The target is an Arc family DNA-binding protein from Acinetobacter: MSDEVQFNLRIPAELKLRIAEVAKTNSRSINAEAQLRLEQSFENTKSYSEEEFEKAVNTFLEGFFTASVQACQMSIDQLHAQHGDNLIGDQKLYLEATKLMQSQYKRYLDKLPMFKKKPT

The starting design is a 64-residue minibinder: MEEYIREVEEMLEELLEQEEEFLELFPNMPGAEVFASGLEFLKAFRRFFREVSRELRREERRRR

In silico complex, binder last:
Amino acid sequence: MSDEVQFNLRIPAELKLRIAEVAKTNSRSINAEAQLRLEQSFENTKSYSEEEFEKAVNTFLEGFFTASVQACQMSIDQLHAQHGDNLIGDQKLYLEATKLMQSQYKRYLDKLPMFKKKPT
Amino acid sequence: MEEYIREVEEMLEELLEQEEEFLELFPNMPGAEVFASGLEFLKAFRRFFREVSRELRREERRRR
């Protein structure tokens, strides 16, 4: 409280107006109303447990790597559909690099079960 | 928790370096925009992950 800092956010103008209206109704500044609501959010919303945090992060990473593997496969399929199996030059370099990237995403995806072994 | 955070941070750092190198090698290839968007998303996630991780570490220390 005594060590206040500036915290810059970009929010929709409508949201700022809603906060301003509530702050006026409660006879306090916009800053005070926003601070109170942020504090209440942490108190009224259950804090992240370590398990919930790990589960959320694993879910995000699993989705991201899965989508990345699929994007790589689509690029590979598109190159073969356009040029057949005998790619040369820059197209072949790009194909090989894309395959390498795809294998890296698959490797990270395989590592995720290691993070999941501790949910119980 | 600290070990999990460390492993995730290491994985993100390695991935970001690899994707930046990939985009440097193939900046004009079809589909590069998709990979560039993914890279920017990972950078934002790393920043978010670091912020949440710092708050969790502070809460853990207060309880000890």

The binder's two helices and connecting loop lie along a largely helical, hydrophobic site. Helix 1 runs from target E54 and F115 toward Y105 and M101, the loop covers target Y94, and helix 2 returns along target F64, F60, V57 and F53. All structures and outcomes here are model predictions, and real binding may differ.

## Design 1: F22Y + E51R

Binder F22 rests against target Y94, A97 and M101, while binder E51 has no stable partner. With both replaced, predicted affinity rises, and this becomes the running best. Y22 keeps the ring's packing and adds a hydrogen bond to target T98, whereas R51 only grazes target N44. The new bond may help, but the two effects cannot be separated.

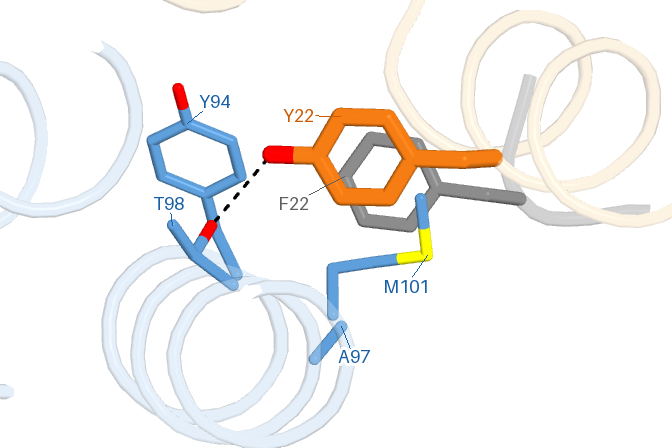
F22Y beside target Y94, A97, T98 and M101, with the old side chain gray, the new one orange and target residues blue. Only one of the repeated predictions is pictured each time, with dashes for its possible hydrogen bonds; the text counts only contacts that most of the models share.

## Design 2: F45K + F49W

In helix 2, F45 packs against target V57 and F60, and F49 against target F53 and V57. The variant is expected to be a much weaker binder, and the model cannot place it reliably. Lysine brings charge to a hydrophobic patch and tryptophan needs more room, so either could be responsible.

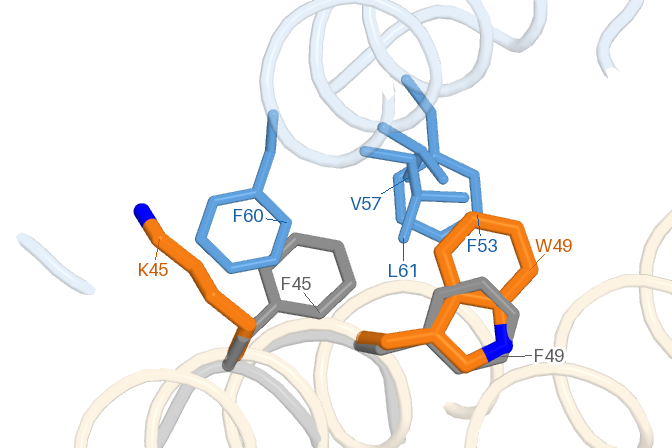
F45K + F49W overlaid on the earlier pose, with target F53, V57, F60 and L61.

## Design 3: M11I + F35I + F49L + L56M

Binder M11 contacts target F65 and Y108, and F35 contacts target A71 and C72. Binder F49 and L56 share target F53, with F49 also reaching target V57. Predicted affinity falls. I11 loses target F65, L49 loses target V57, and I35 and M56 make only glancing contacts. All four remain hydrophobic, which suggests that shape and reach also matter.

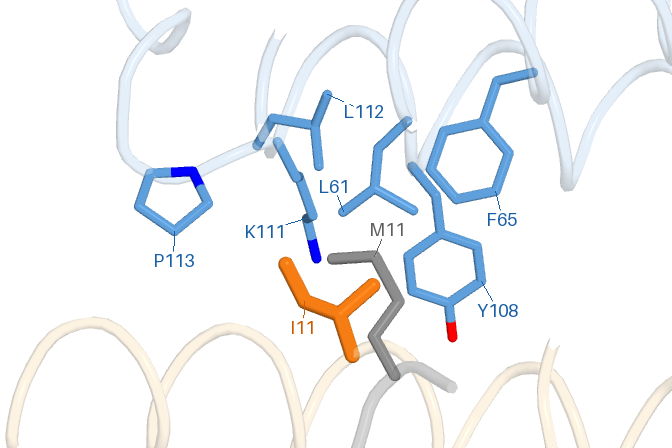
M11I among target L61, F65, Y108, K111, L112 and P113.

## Design 4: F26Y + M29F + V34L + F45Y

The loop's F26 lies on target L93, Y94 and A97, and M29 on target D90 and Y94. Binder V34 brushes target A71, and F45 covers target V57 and F60. Predicted affinity falls sharply, and no dependable binding arrangement emerges. Every replacement is larger, so crowding is plausible, as is the cost of burying a hydroxyl.

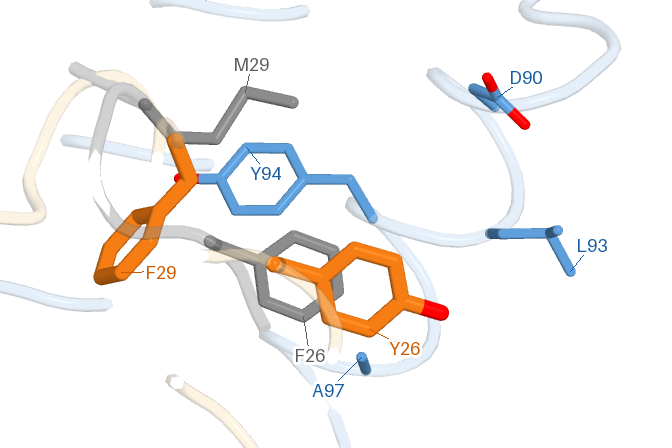
F26Y + M29F beside target D90, L93, Y94 and A97.

## Design 5: V8I + E19Y + F41W + R51V

Binder V8 touches target V57, and E19 hydrogen-bonds to target Y105. Binder F41 and R51 only skim target F60 and N44, respectively. Predicted affinity is essentially unchanged, so the running best stays. I8 keeps its partner, W41 packs on target F60, and V51 loses contact. Y19 lies against target F64, M101 and Y105 and bonds to target S68. The added contacts do not explain why there is no net gain.

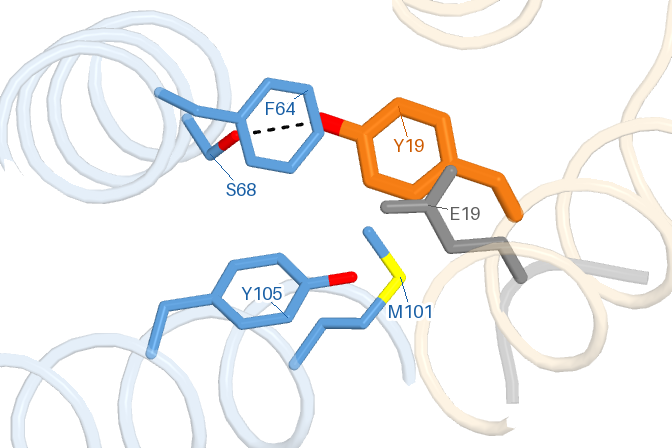
E19Y with target F64, S68, M101 and Y105.

## Design 6: E19R + E55Q

Binder E19 has its hydrogen bond to target Y105, and E55 makes no lasting contact. This design is expected to be a stronger binder and becomes the running best. R19 packs on target F64 and bonds to both target S68 and Y105, a role suited to arginine's long chain and multiple donors. Q55 bonds to target S47 and the backbone of target Y48. Either replacement, or both, could supply the gain.

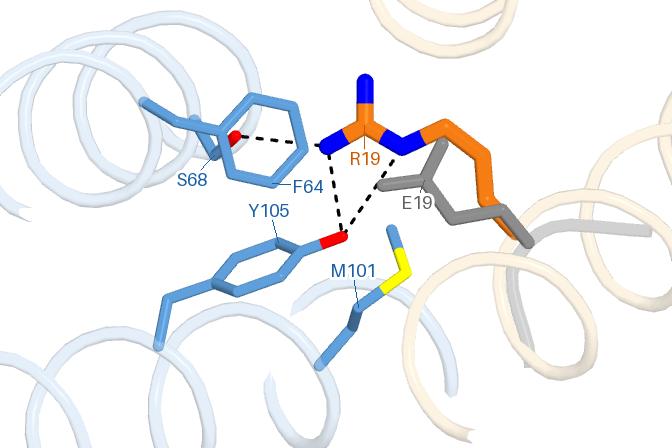
E19R with target F64, S68, M101 and Y105.

## Design 7: M1Q + Q55H

Binder M1 lies against target E50, and Q55 bonds to target S47 and Y48. A weaker binder is expected. Q1 still touches target E50, but H55 loses its hold, and binder I5 and F48 lose contact with target F53. Looser packing at this end of the site may account for the decline.

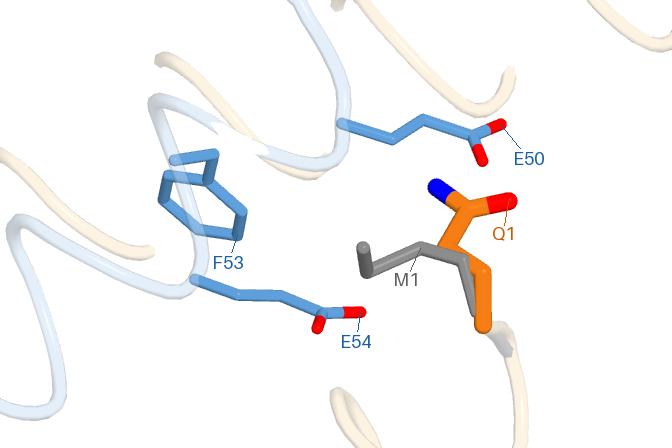
M1Q near target E50, F53 and E54.

## Design 8: F45R + F49Y

Binder F45 spans target V57 and F60, and F49 spans target F53 and V57. Predicted affinity falls. Y49 preserves its packing and adds a bond to the backbone of target A56, but R45 retains only target F60. Binder Y4 also loses target V57 and N58. Poorer coverage of the hydrophobic V57 may outweigh the new bond.

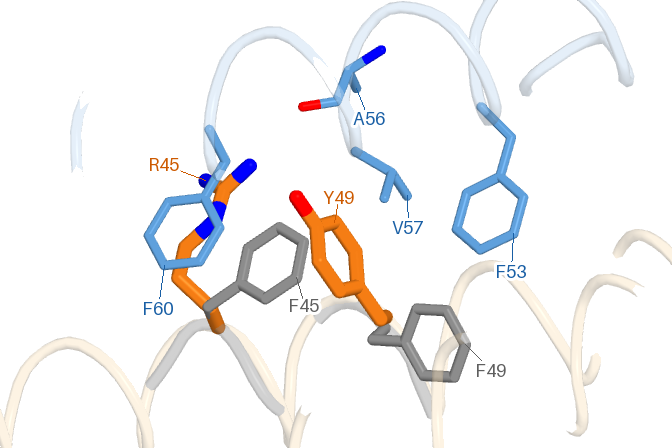
F45R + F49Y against target F53, A56, V57 and F60.

## Design 9: Y4Q + Q55H

Binder Y4 packs on target E54, V57 and F115 and bonds to target N58 and the E54 backbone. Binder Q55 holds target S47 and Y48. Predicted affinity stays about level, and neither replacement is kept. H55 again has no steady partner, while Q4 bonds to the backbone of target F115 and K116. Either these bonds compensate or the lost contacts matter little. Since Q55H is tolerated here, M1Q becomes the likelier culprit in design 7.

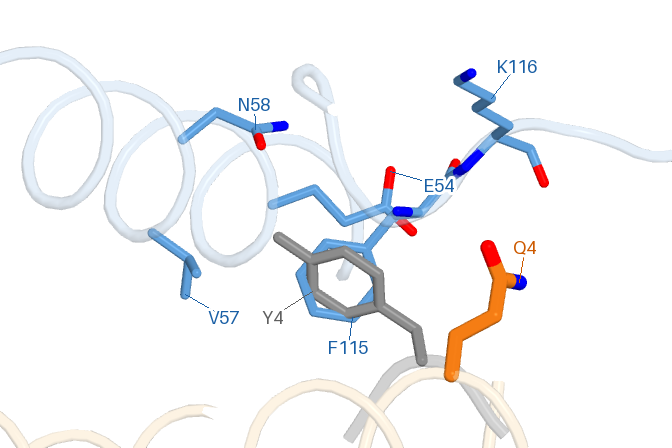
Y4Q with target E54, V57, N58, F115 and K116.

## Design 10: E24R + L25R + F35H + S37A

Of these binder residues, only F35 steadily contacts the target, at A71, C72, S75 and M101. Predicted affinity rises, and all four replacements enter the running best. H35 still packs on target A71 and C72 and now hydrogen-bonds to target S75, so a polar ring seems to suit this spot. R25 brushes target L93, while R24 and A37 make no stable contact. They might contribute through overall charge or helix stability, so H35 cannot take sole credit.

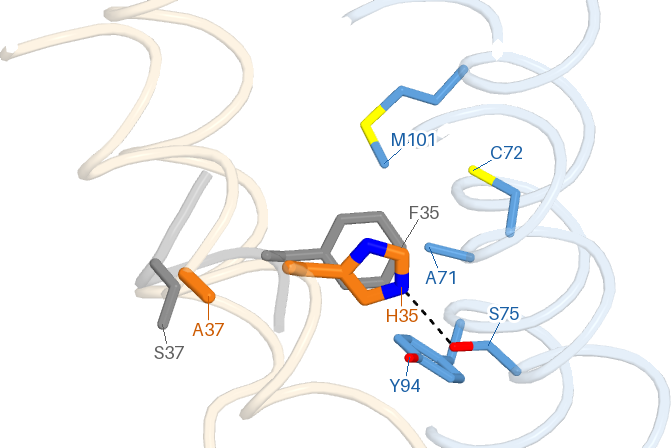
F35H + S37A with target A71, C72, S75, Y94 and M101.

## Design 11: P30S + E59Y

The loop's P30 packs on target Q78 and L79, and its backbone bonds to target S75 and Y94. Binder E59 just reaches target S47 and Y48. The result is expected to be a far weaker binder, and its position on the target is uncertain. Proline's rigidity may hold the loop in shape for those bonds, though an effect of Y59 cannot be excluded.

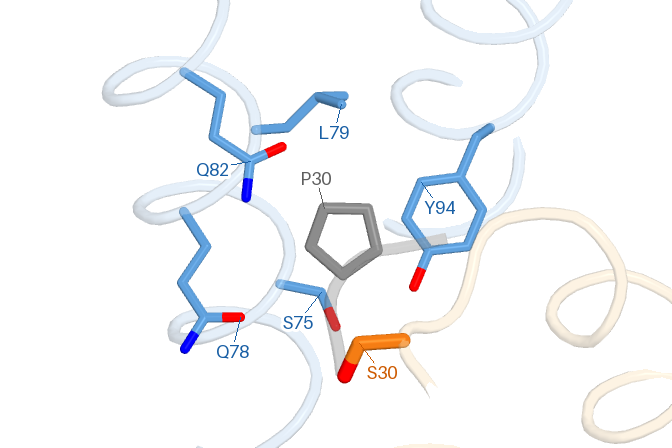
P30S overlaid on the earlier pose, with target S75, Q78, L79, Q82 and Y94.

## Design 12: E7A + Y22F

Binder E7 leans on target F115. Binder Y22 packs on target Y94, A97, T98 and M101, bonding to Y94 and T98. Predicted affinity hardly moves, and the running best stands. A7 only grazes target F115, and F22 keeps the packing without the bonds. The ring therefore seems more important than its hydroxyl, which tempers the reading of design 1.

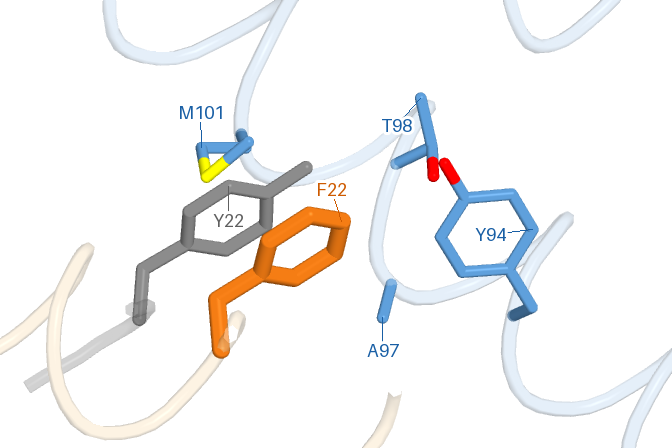
Y22F beside target Y94, A97, T98 and M101.

## Design 13: M1L + V8L + E14T + S53P

Binder M1 contacts target E50, F53 and E54, and V8 contacts target V57 and F115. Binder E14 and S53 lightly touch target Y108 and F53, respectively. Predicted affinity falls steeply. L1 retains only target E50, L8 keeps both partners, T14 has none, and P53 packs on target F53. These modest shifts hardly explain the drop. Proline, which lacks a backbone NH, may destabilize helix 2.

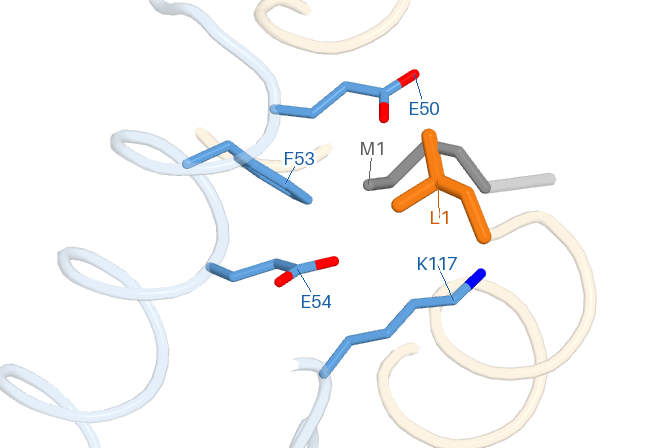
M1L near target E50, F53, E54 and K117.

## Design 14: M1D + L42Q

Binder M1 sits against target E50, F53 and E54, and L42 against target F60 and F64. A much weaker binder is expected, with no trustworthy placement on the target. Aspartate would face two acidic residues, and glutamine would put a polar group against two aromatic rings. Either mismatch could be costly.

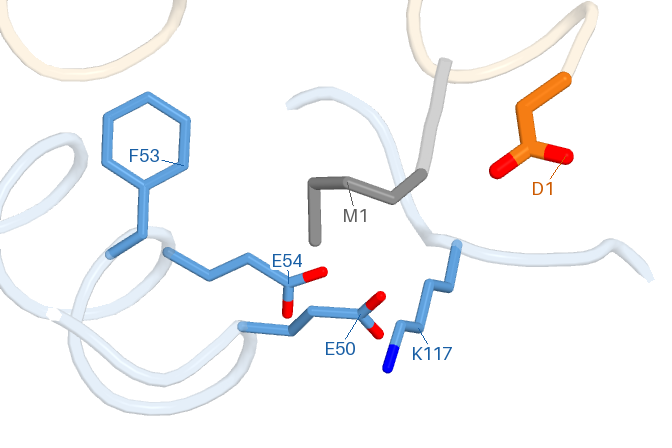
M1D overlaid on the earlier pose, with target E50, F53, E54 and K117.

## Design 15: F41Y + F45Q

Binder F41 skims target F60, while F45 packs on target V57 and F60. Predicted affinity falls. Y41 gains packing on target F60 and F64, but Q45 misses target V57, and binder F48 loses target Y48 and A56. As in design 8, a polar residue at position 45 seems to leave the patch poorly covered.

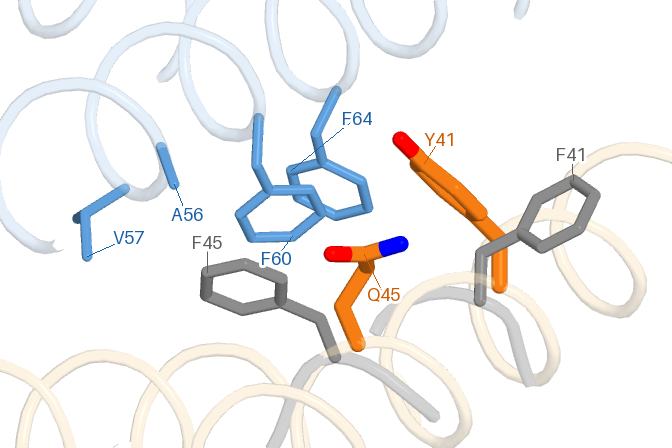
F41Y + F45Q against target A56, V57, F60 and F64.

## Design 16: E7Y + F26E + G31Q + G38Y

Binder E7 touches target F115, and F26 covers target L93, Y94 and A97. Binder G31 lies near target S75 and Q78, and G38 near target F64. This variant is expected to be a weaker binder. Q31 bonds to target Q78 and Y38 packs on target A67, S68 and A71, but Y7 leaves target F115. E26 gives up the ring's packing and approaches the like-charged target D90, probably offsetting any gains.

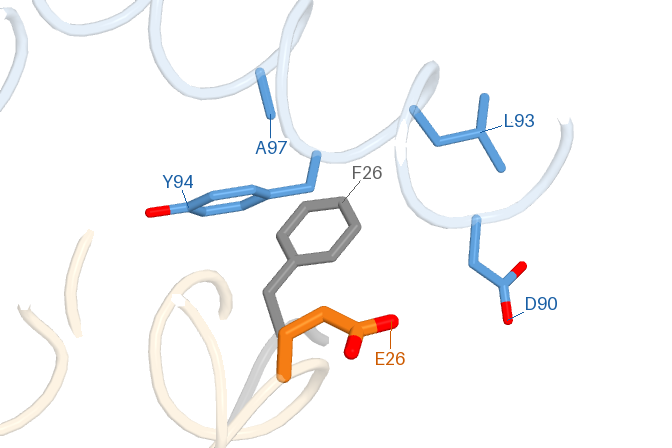
F26E beside target D90, L93, Y94 and A97.

## Design 17: F45T + F48H

Binder F45 lies on target V57 and F60, and F48 on target Y48, F53 and A56. Predicted affinity falls a long way. T45 keeps only target F60, H48 has no stable contact, and binder Q55 loses target S47. Two smaller, more polar side chains probably weaken helix 2's hydrophobic face.

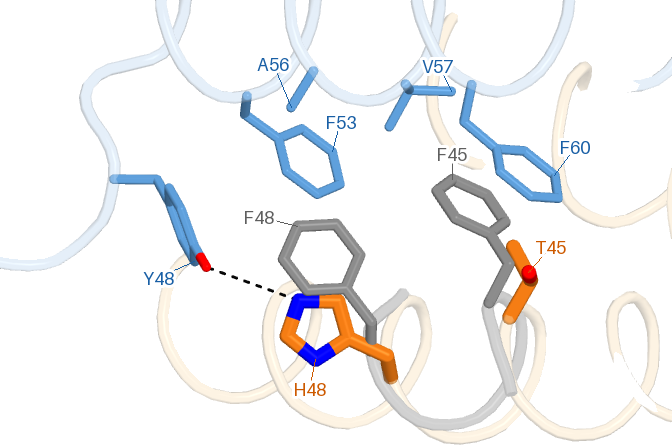
F45T + F48H with target Y48, F53, A56, V57 and F60.

## What the target favors

The best overall is design 10, which carries E19R + F22Y + E24R + L25R + F35H + S37A + E51R + E55Q. Its interface is confidently modelled, and it is expected to be a much stronger binder than the start.

Its sequence is: MEEYIREVEEMLEELLEQREEYLRRFPNMPGAEVHAAGLEFLKAFRRFFRRVSRQLRREERRRR

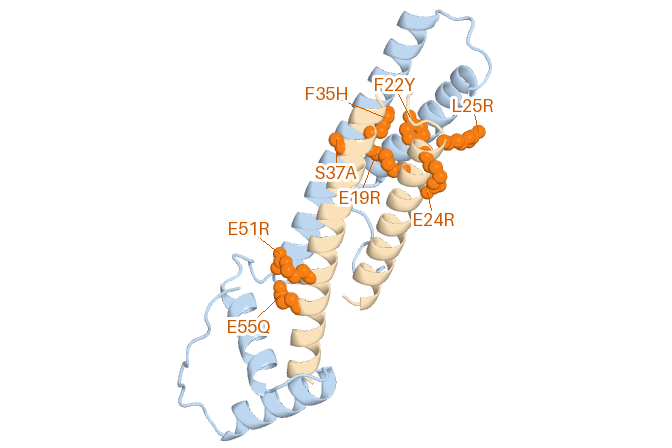
The final complex, with the target pale blue, the binder pale orange and side chains that differ from the start as orange spheres.

Because the replacements come in groups, preferences at single positions remain inferences. The predictions favor a hydrophobic face on helix 2, with L42, F45, F48 and F49 covering target F53, V57, F60 and F64. Every design that replaces F45, even with tyrosine, has lower predicted affinity. They also favor keeping binder M1 by target F53 and M11 by target Y108. Around target Y94, they favor a tyrosine or phenylalanine at binder position 22, followed by F26 and the rigid P30.

Polar side chains appear to fit where the target offers partners: binder R19 for target S68 and Y105, H35 for target S75 and, less decisively, Q55 for target S47. Binder positions 4 and 7 seem more forgiving. The predictions disfavor polar residues on the hydrophobic face, acids near target E50, E54 or D90, proline within helix 2, and new contacts gained at the expense of existing packing.